# Minibinder variants against a MarR family regulator

The target is a DNA-binding transcriptional regulator of the MarR family, from Actinomycetes.

Target sequence: MPDVGVLSAHLLSGFQKELFTRLSESGHGQLRPRHGAVMAHLGADGSRASELSERSGQHKQVIGTLIDELETLGYVIRQPDPADRRAKLVVPTERGRAEMVLARRIVGEIEGRFAELVGAERFAEFKAVFDEIARTY

Starting binder: SELFDFSRAISLAQRYQDVEFISKDENKEEILEEILSELREVYKEVPEDQKDVFEIILDNEGVEPEDVVPQ

Predicted complex (target, then binder):
């Protein structure tokens, strides 16, 4: 049996391949898995780049580059944080919000298929154990 | 169906990102090319039916697949 590192890499990559293939079929074909570091962690009312860096585990410079790309593609904008005028919030656009809703639906469908494959109770247990272990990092 | 162990590819891609965005080494470009060269060697070892997984891993870690994968 492969170790947890080998299993995790294959699960993540297969999941990302399916998610981004299906996003592309719905008009989001310029999004790449790397953009998930922003879009998957973005709050509905926006997030600061430092919060995205912390949540994703990516360097601030990498996050900054990804935000620039997403802004150019029309998924996010930078605007002043009303709580602190020197700070910027990264806020989803209408297109960004549509993508986030669609991505959440696709994720639910992918996980539904996993539950059909191994049984709903077994999948729920798998997710619970995986979540518990992952939080130790 | 044996699952290929991508741990070295992941480590190389993460190191590539660290060098690209953080390093101030004057040999930065040479180090980046050495990492890409190592990734190209790993690519040759990846089973054909898992090469798409390798490309997803590169993208997710911030390495352009076209800098590694033959065109």
């Amino acid at each position: 049996m492969p170790d947890v590192g080998v299993l995790s890499a294959h699960l993540l990559s297969g999941f990302q391949k399916e998610l981004f293939t299906r996003l592309s079929e719905s008009g989001h074909g310029q999004l790449r898995p790397r953009h998930g570091a922003v879009m998957a962690h973005l709050g509905a009312d926006g997030s600061r780049a430092s919060e995205l860096s912390e949540r994703s585990g990516q360097h601030k410079q990498v996050i900054g580059t990804l935000i620039d790309e997403l802004e150019t593609l029309g998924y996010v904008i930078r605007q002043p944080d009303p709580a602190d005028r020197r700070a910027k919030l990264v806020v989803p656009t209408e297109r960004g919000r549509a993508e986030m809703v669609l991505a959440r639906r696709i994720v639910g469908e992918i996980e539904g298929r996993f539950a059909e494959l191994v049984g709903a109770e077994r999948f729920a247990e798998f997710k619970a154990v995986f979540d518990e272990i992952a939080r130790t990092y | 169906s044996e699952l290929f162990d991508f741990s070295r590819a992941i480590s190389l891609a993460q190191r590539y990102q660290d060098v690209e965005f953080i390093s101030k080494d004057e040999n930065k470009e040479e180090i980046l090319e050495e990492i890409l060269s190592e990734l190209r060697e790993v690519y040759k070892e990846v089973p054909e039916d898992q090469k798409d997984v390798f490309e997803i891993i590169l993208d997710n870690e911030g390495v352009e697949p076209e800098d590694v994968v033959p065109q």

The structures and outcomes described here are computed by a structural model, and however plausible, none has been verified by measurement.

## The loop after helix 3

If I10F/E64D is made, the binder is predicted to bind worse than the starting design, which stays the reference, meaning the best design so far. Binder Ile10, in helix 1, only grazes target Ala9, while the loop residue Glu64 forms salt bridges with target Arg32 and Arg34. The model cannot place the variant reliably. A bulky ring at 10 or a shorter acid at 64 could be responsible.

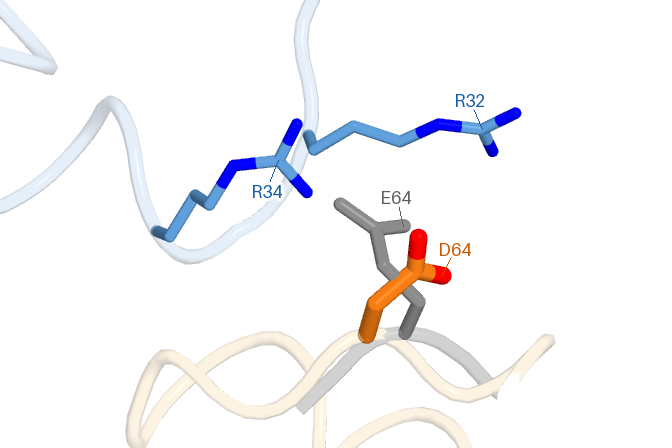
E64D beside target Arg32 and Arg34, with the old side chain gray, the new one orange and target residues blue. In every panel, a dashed line is a polar contact in that particular model; the text goes by what most predictions agree on, which may be fewer bonds.

If E61H/E66K is engineered into the binder, the target is expected to find it a far tighter partner, and this becomes the reference. Binder position 61, in helix 3, makes no lasting contact either way, and Lys66 gives up the faint touch of Glu66 on target Arg32. Elsewhere, binder Leu3 gains target Val6 and binder Phe21 gains target Thr65, while a backbone hydrogen bond from binder Asp59 to target Arg34 disappears. Removing negative charge from a very acidic binder may help, but the contacts offer no clear explanation.

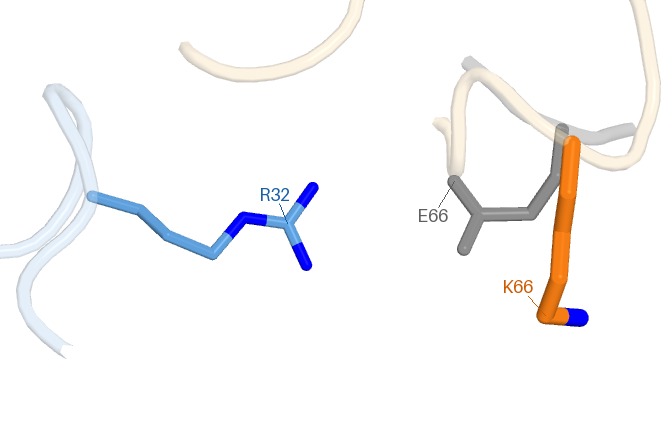
E66K near target Arg32.

Against the target, P65I makes for about the same predicted binding, so the reference stands. Binder Pro65 brushes target Arg32, whereas isoleucine finds no regular partner. Binder Asp59 loses its salt bridge to Arg32, and binder Glu64 loses those to Arg32 and Arg34. This suggests that some of these ion pairs are dispensable.

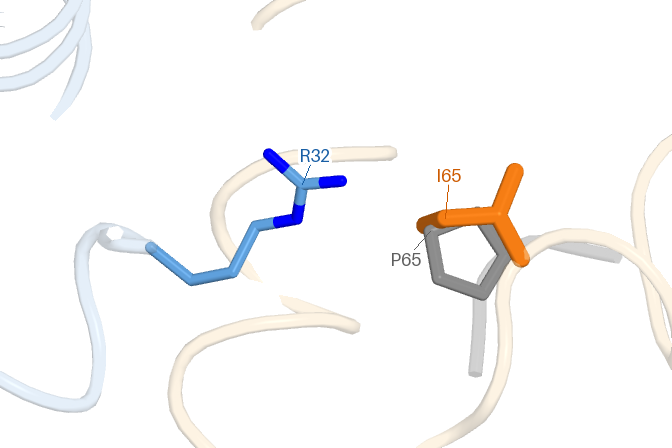
P65I near target Arg32.

## Helix 3 and the loops on either side

I56R makes the binder bind far worse in the prediction, and is dropped. Binder Ile56, in helix 3, rests against target Ser13, Gln16 and Lys17. With arginine there, no dependable complex emerges. A long, positive side chain probably fits poorly into this snug spot beside a lysine.

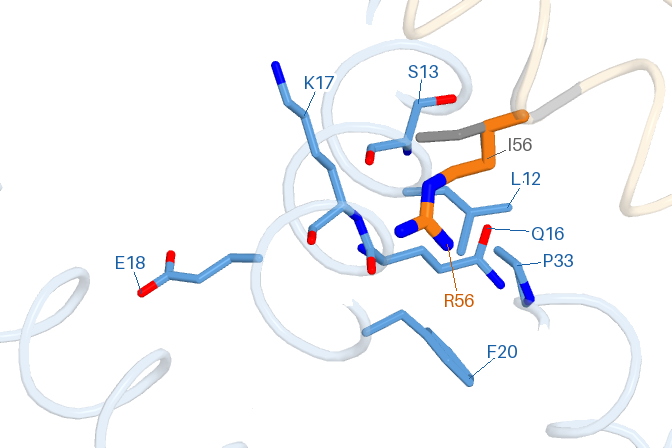
I56R overlaid on the earlier design's pose, near target Ser13, Gln16, Lys17 and Pro33.

With L3F/E64K, the binder is expected to bind far worse, and the reference is unchanged. In the binder's N-terminal loop, Leu3 lies against target Pro2, Val6 and His10, while phenylalanine keeps His10 and trades the others for Leu7. Binder Lys64 loses the salt bridges to target Arg32 and Arg34. Reversing a charge beside arginines is a plausible cost, although the shifted contacts at position 3 may matter too.

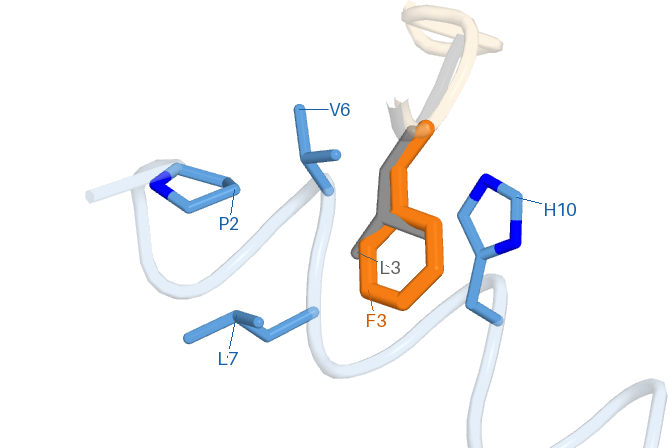
L3F among target Pro2, Val6, Leu7 and His10.

Engineering in Q14K/P65I gives the target a tighter predicted partner, and both mutations enter the reference. Binder position 14, in helix 1, has no persistent target contact as glutamine or lysine. Ile65 again gives up the light touch on target Arg32, and binder Glu64 loses its bridge to target Arg34. Since P65I alone changed little, Lys14 probably supplies the gain, at least in this pairing, though no direct contact accounts for it.

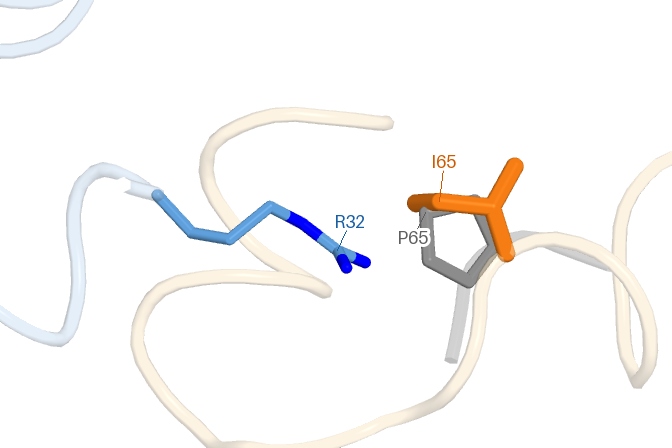
P65I and the neighboring target Arg32.

## Helix 1 and target Val62

Against the target, Q17K is predicted to make a far worse binder, and it is not kept. Binder Gln17 leans on target Val62, and with lysine the model no longer settles on a binding mode. A charged group may be hard to accommodate against this nonpolar surface.

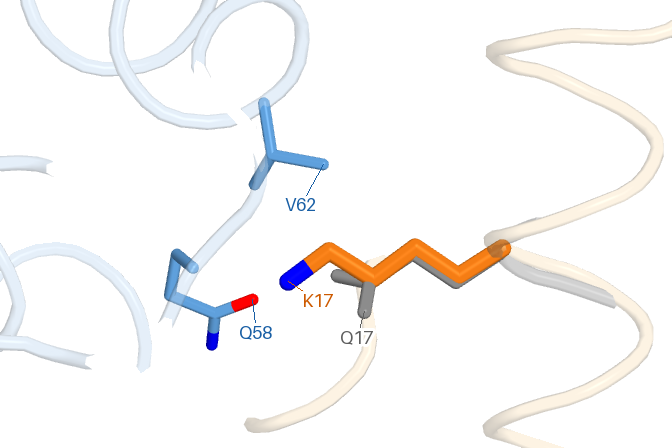
Q17K overlaid on the earlier design's pose, with target Gln58 and Val62.

Q17V/D52E leaves the binder with far weaker computed binding, so it is set aside. Besides replacing the glutamine against target Val62, it lengthens binder Asp52, which lies against target Lys17 and forms a salt bridge with it. The variant's placement is uncertain. Valine is short and less suited to a helix, while glutamate moves the charge outward, so either could disturb the fit.

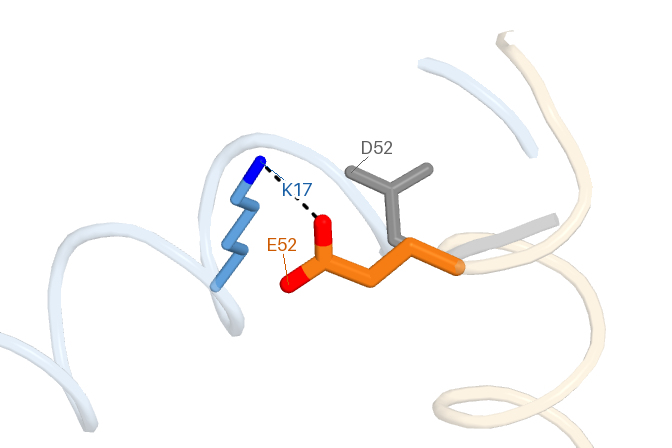
D52E beside target Lys17.

If G62I is made, the binder is predicted to bind better, and the mutation joins the reference. Binder Gly62, in the loop after helix 3, hardly reaches target Arg34. Isoleucine nestles against both Arg34 and target Val62. Binder Phe21 also picks up target Gln61, and binder Asp59 rests against Arg34 and regains its backbone hydrogen bond. The new side chain likely fills a gap between the valine and the arginine's hydrocarbon stem.

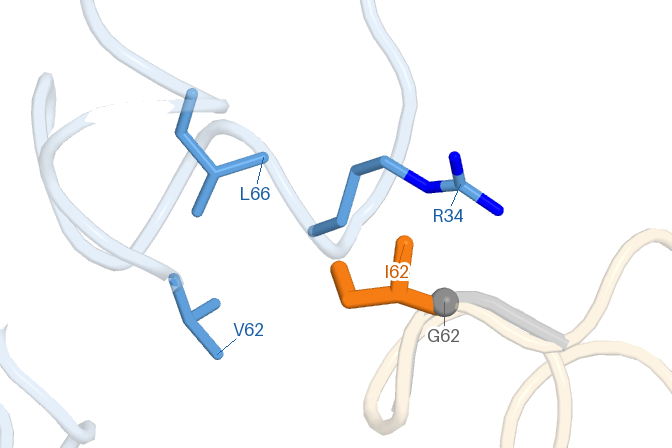
G62I with target Arg34, Val62 and Leu66.

## Helix 3 and the surface around target Arg34

With V53M/I62V engineered in, the target should find the binder a roughly unchanged partner, according to the model, and the reference holds. Binder Met53 keeps valine's contact with target Ser13 and extends to target His10. The smaller valine at binder position 62 retains target Arg34 but no longer reaches target Val62. Binder Ile22 gains target Gln61, and binder Asp59 loses its backbone hydrogen bond to Arg34. Both mutations may be tolerated, or their effects may cancel.

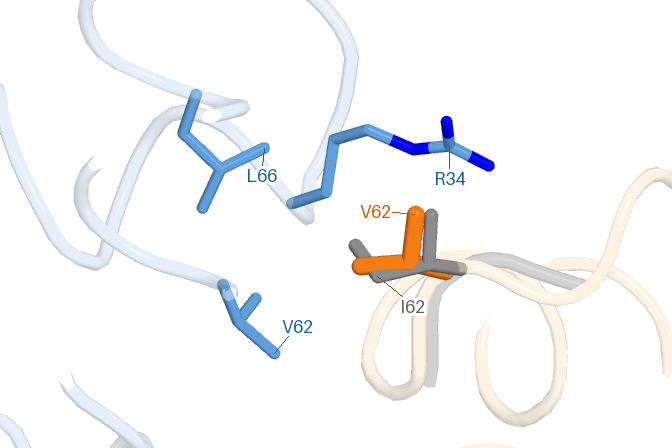
I62V with target Arg34, Val62 and Leu66.

Against the target, Q50K/D59N makes for a far worse binder in the model, and is discarded. Binder Gln50, in a loop, touches target His10. Binder Asp59 forms salt bridges with target Arg32 and Arg34, as well as hydrogen bonds with Arg34 that involve backbone atoms. No trustworthy arrangement is found for the variant. Asparagine preserves the shape but removes the charge, a likely penalty here, though Lys50 could contribute.

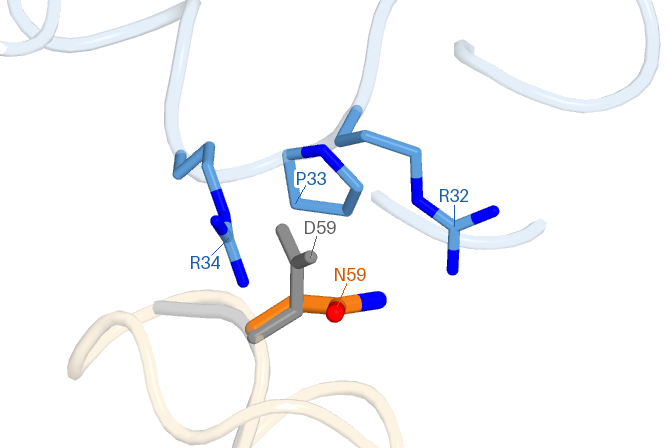
D59N overlaid on the earlier design's pose, beside target Arg32, Pro33 and Arg34.

F21L/I56L makes the binder's predicted binding far worse, and neither mutation is retained. Binder Phe21 covers target Gln61, Val62 and Thr65, whereas leucine exchanges Thr65 for target His59. Binder Leu56 keeps target Ser13 but swaps Gln16 and Lys17 for Pro33. Binder Gln17, Ile22 and Asp52 also lose close contacts, and binder Asp5 approaches the like-charged target Asp3. Both replacements are hydrophobic, so the trouble seems to be shape.

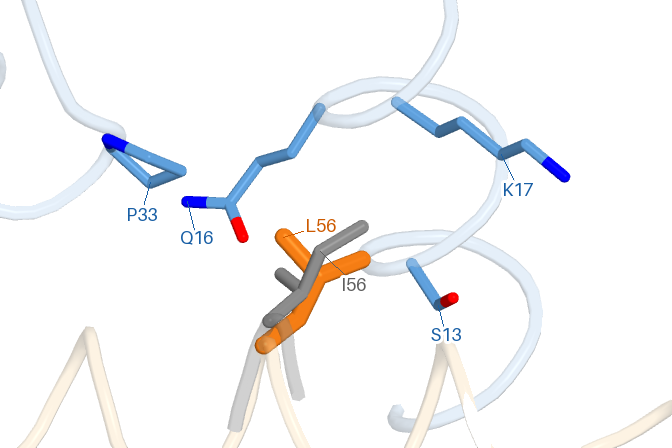
I56L among target Ser13, Gln16, Lys17 and Pro33.

## The target's His10 and Arg34 patches

If L3S/E64W is made, the binder is expected to bind far worse, so the reference stays. Binder Ser3 replaces leucine's nonpolar contact with a hydrogen bond to target His10. Binder Glu64, which again pairs with target Arg34 in the current reference, becomes a tryptophan that only skims Arg34 and target Glu69. Binder Asp59 loses its backbone hydrogen bond too. The new bond apparently cannot offset these losses.

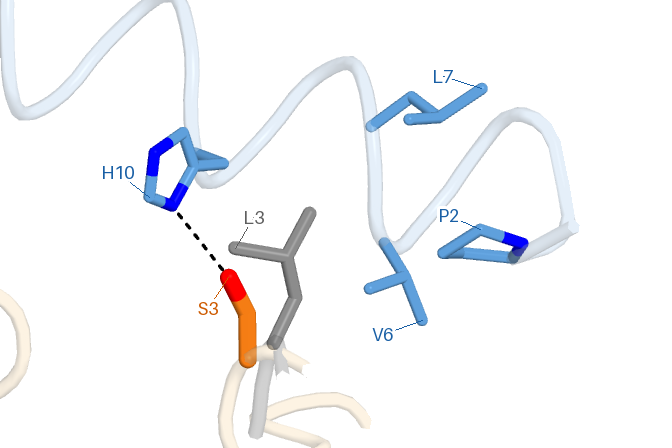
L3S near target Pro2, Val6, Leu7 and His10.

Engineering in L3I/I62N gives the target a far looser predicted partner, and the variant is dropped. Binder Ile3 still lies against target His10, but binder Asn62 makes only glancing contact with target Arg34, Val62 and Leu66. Binder Ile56 gains target Pro33, while Arg34 loses its backbone hydrogen bond with binder Asp59 and its bridge with binder Glu64. A polar amide in a largely nonpolar gap is the likelier cause, though it is not tested alone.

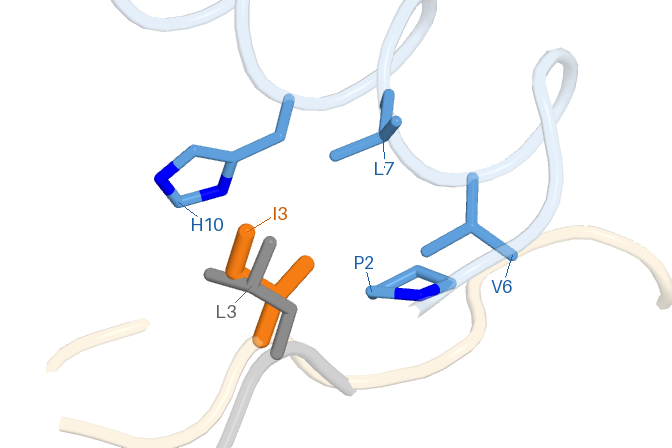
L3I near target Pro2, Val6, Leu7 and His10.

Against the target, K14N/I62E is computed to make a far worse binder, leaving the reference in place. Binder Asn14, like the lysine, has no regular target partner. Binder Glu62 forms a salt bridge with target Arg34, but leaves target Val62 and sits near the negative target Glu69. Binder Asp59 and Glu64 lose the same bonds as in the previous variant, and binder Ile56 loses target Gln16. The new acid may just displace Glu64 while adding repulsion, and losing Lys14 could also hurt.

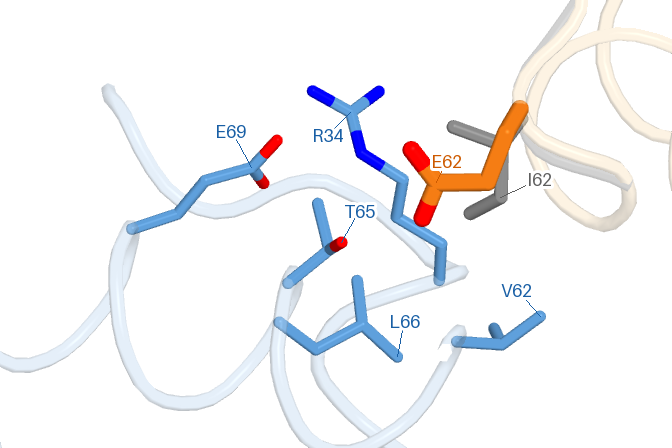
I62E with target Arg34, Val62, Thr65, Leu66 and Glu69.

V53M/E64D makes the binder bind about the same in the model, and is not adopted. Binder Met53 again spans target His10 and Ser13, and binder Ile56 gains target Pro33. The shorter Asp64 loses the bridge to target Arg34 at no evident cost, unless methionine compensates. That casts some suspicion on Phe10 in the first variant, although the background differs.

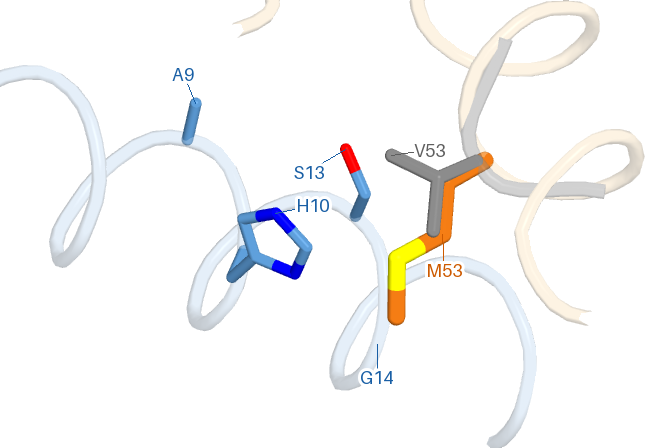
V53M with target Ala9, His10, Ser13 and Gly14.

With L3S/D52Q, the binder is predicted to bind far worse, and the reference is kept. The mutations remove the leucine resting on target His10 and the charge that pairs with target Lys17. The model cannot say with confidence where this variant sits. Ser3 still allowed a defined complex earlier, which hints that Asp52 helps hold the binder in position.

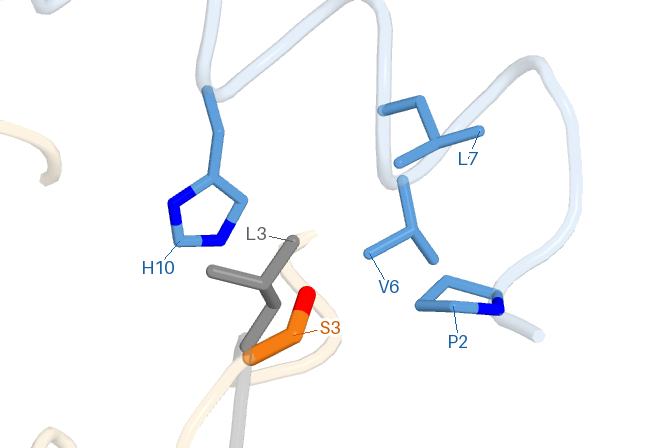
L3S overlaid on the earlier design's pose, near target Pro2, Val6, Leu7 and His10.

If I56L/D59S is engineered in, the target is expected to find the binder a far looser partner, and the variant is not kept. Binder Leu56 holds target Ser13 and Gln16 but trades Lys17 for Pro33. Binder Ser59 offers a hydrogen bond to target Arg34 in place of aspartate's network with Arg32 and Arg34. Binder Asp52, Ile62 and Glu64 lose contacts as well. The missing charge and the altered branching probably unsettle helix 3, but their shares cannot be separated.

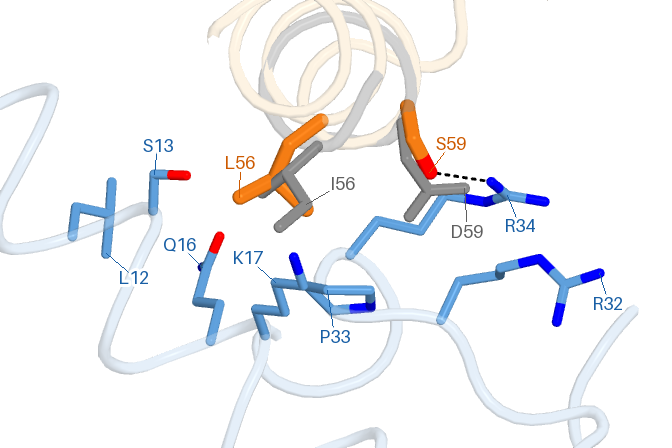
I56L/D59S with target Ser13, Gln16, Lys17, Arg32, Pro33 and Arg34.

## The whole interface

The best design carries Q14K/E61H/G62I/P65I/E66K. It is predicted to bind far better than the starting design, and its interface is modelled with confidence.

Final binder: SELFDFSRAISLAKRYQDVEFISKDENKEEILEEILSELREVYKEVPEDQKDVFEIILDNHIVEIKDVVPQ

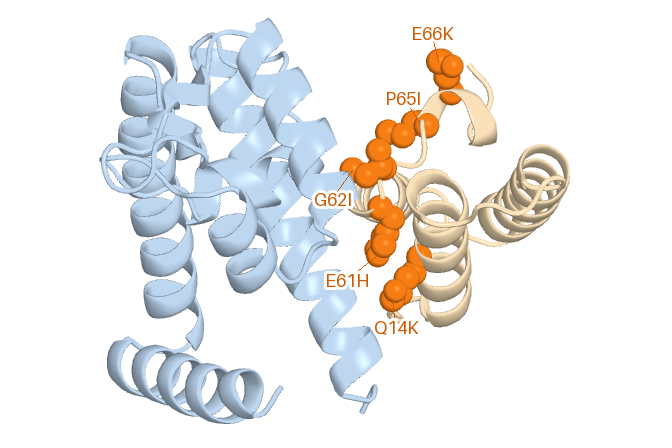
The final complex, with the target pale blue, the binder pale orange and side chains that differ from the start shown as orange spheres.

The predictions favor a binder whose helix 3 has isoleucine at 56, fitted against target Ser13, Gln16 and Lys17, between two aspartates: Asp52 for target Lys17, and Asp59 for target Arg32 and Arg34. Binder position 62 suits a branched hydrophobic residue against target Arg34, preferably reaching target Val62. In helix 1, Gln17 and the aromatic Phe21 cover that same valine, while Leu3 in the N-terminal loop rests on target His10. Support is most direct for binder positions 17, 56 and 62, since the others changed only in pairs.

Away from the direct contacts, the predictions favor Lys14 and the His61/Lys66 pair, for reasons the structures leave open. There appears to be room for methionine at binder position 53, valine at 62 and aspartate at 64. They argue against positive charge at 17 or 56, and less directly against polar residues at 3 or 62, neutral replacements for Asp52 or Asp59, leucine at 21 or 56, and lysine or tryptophan at 64.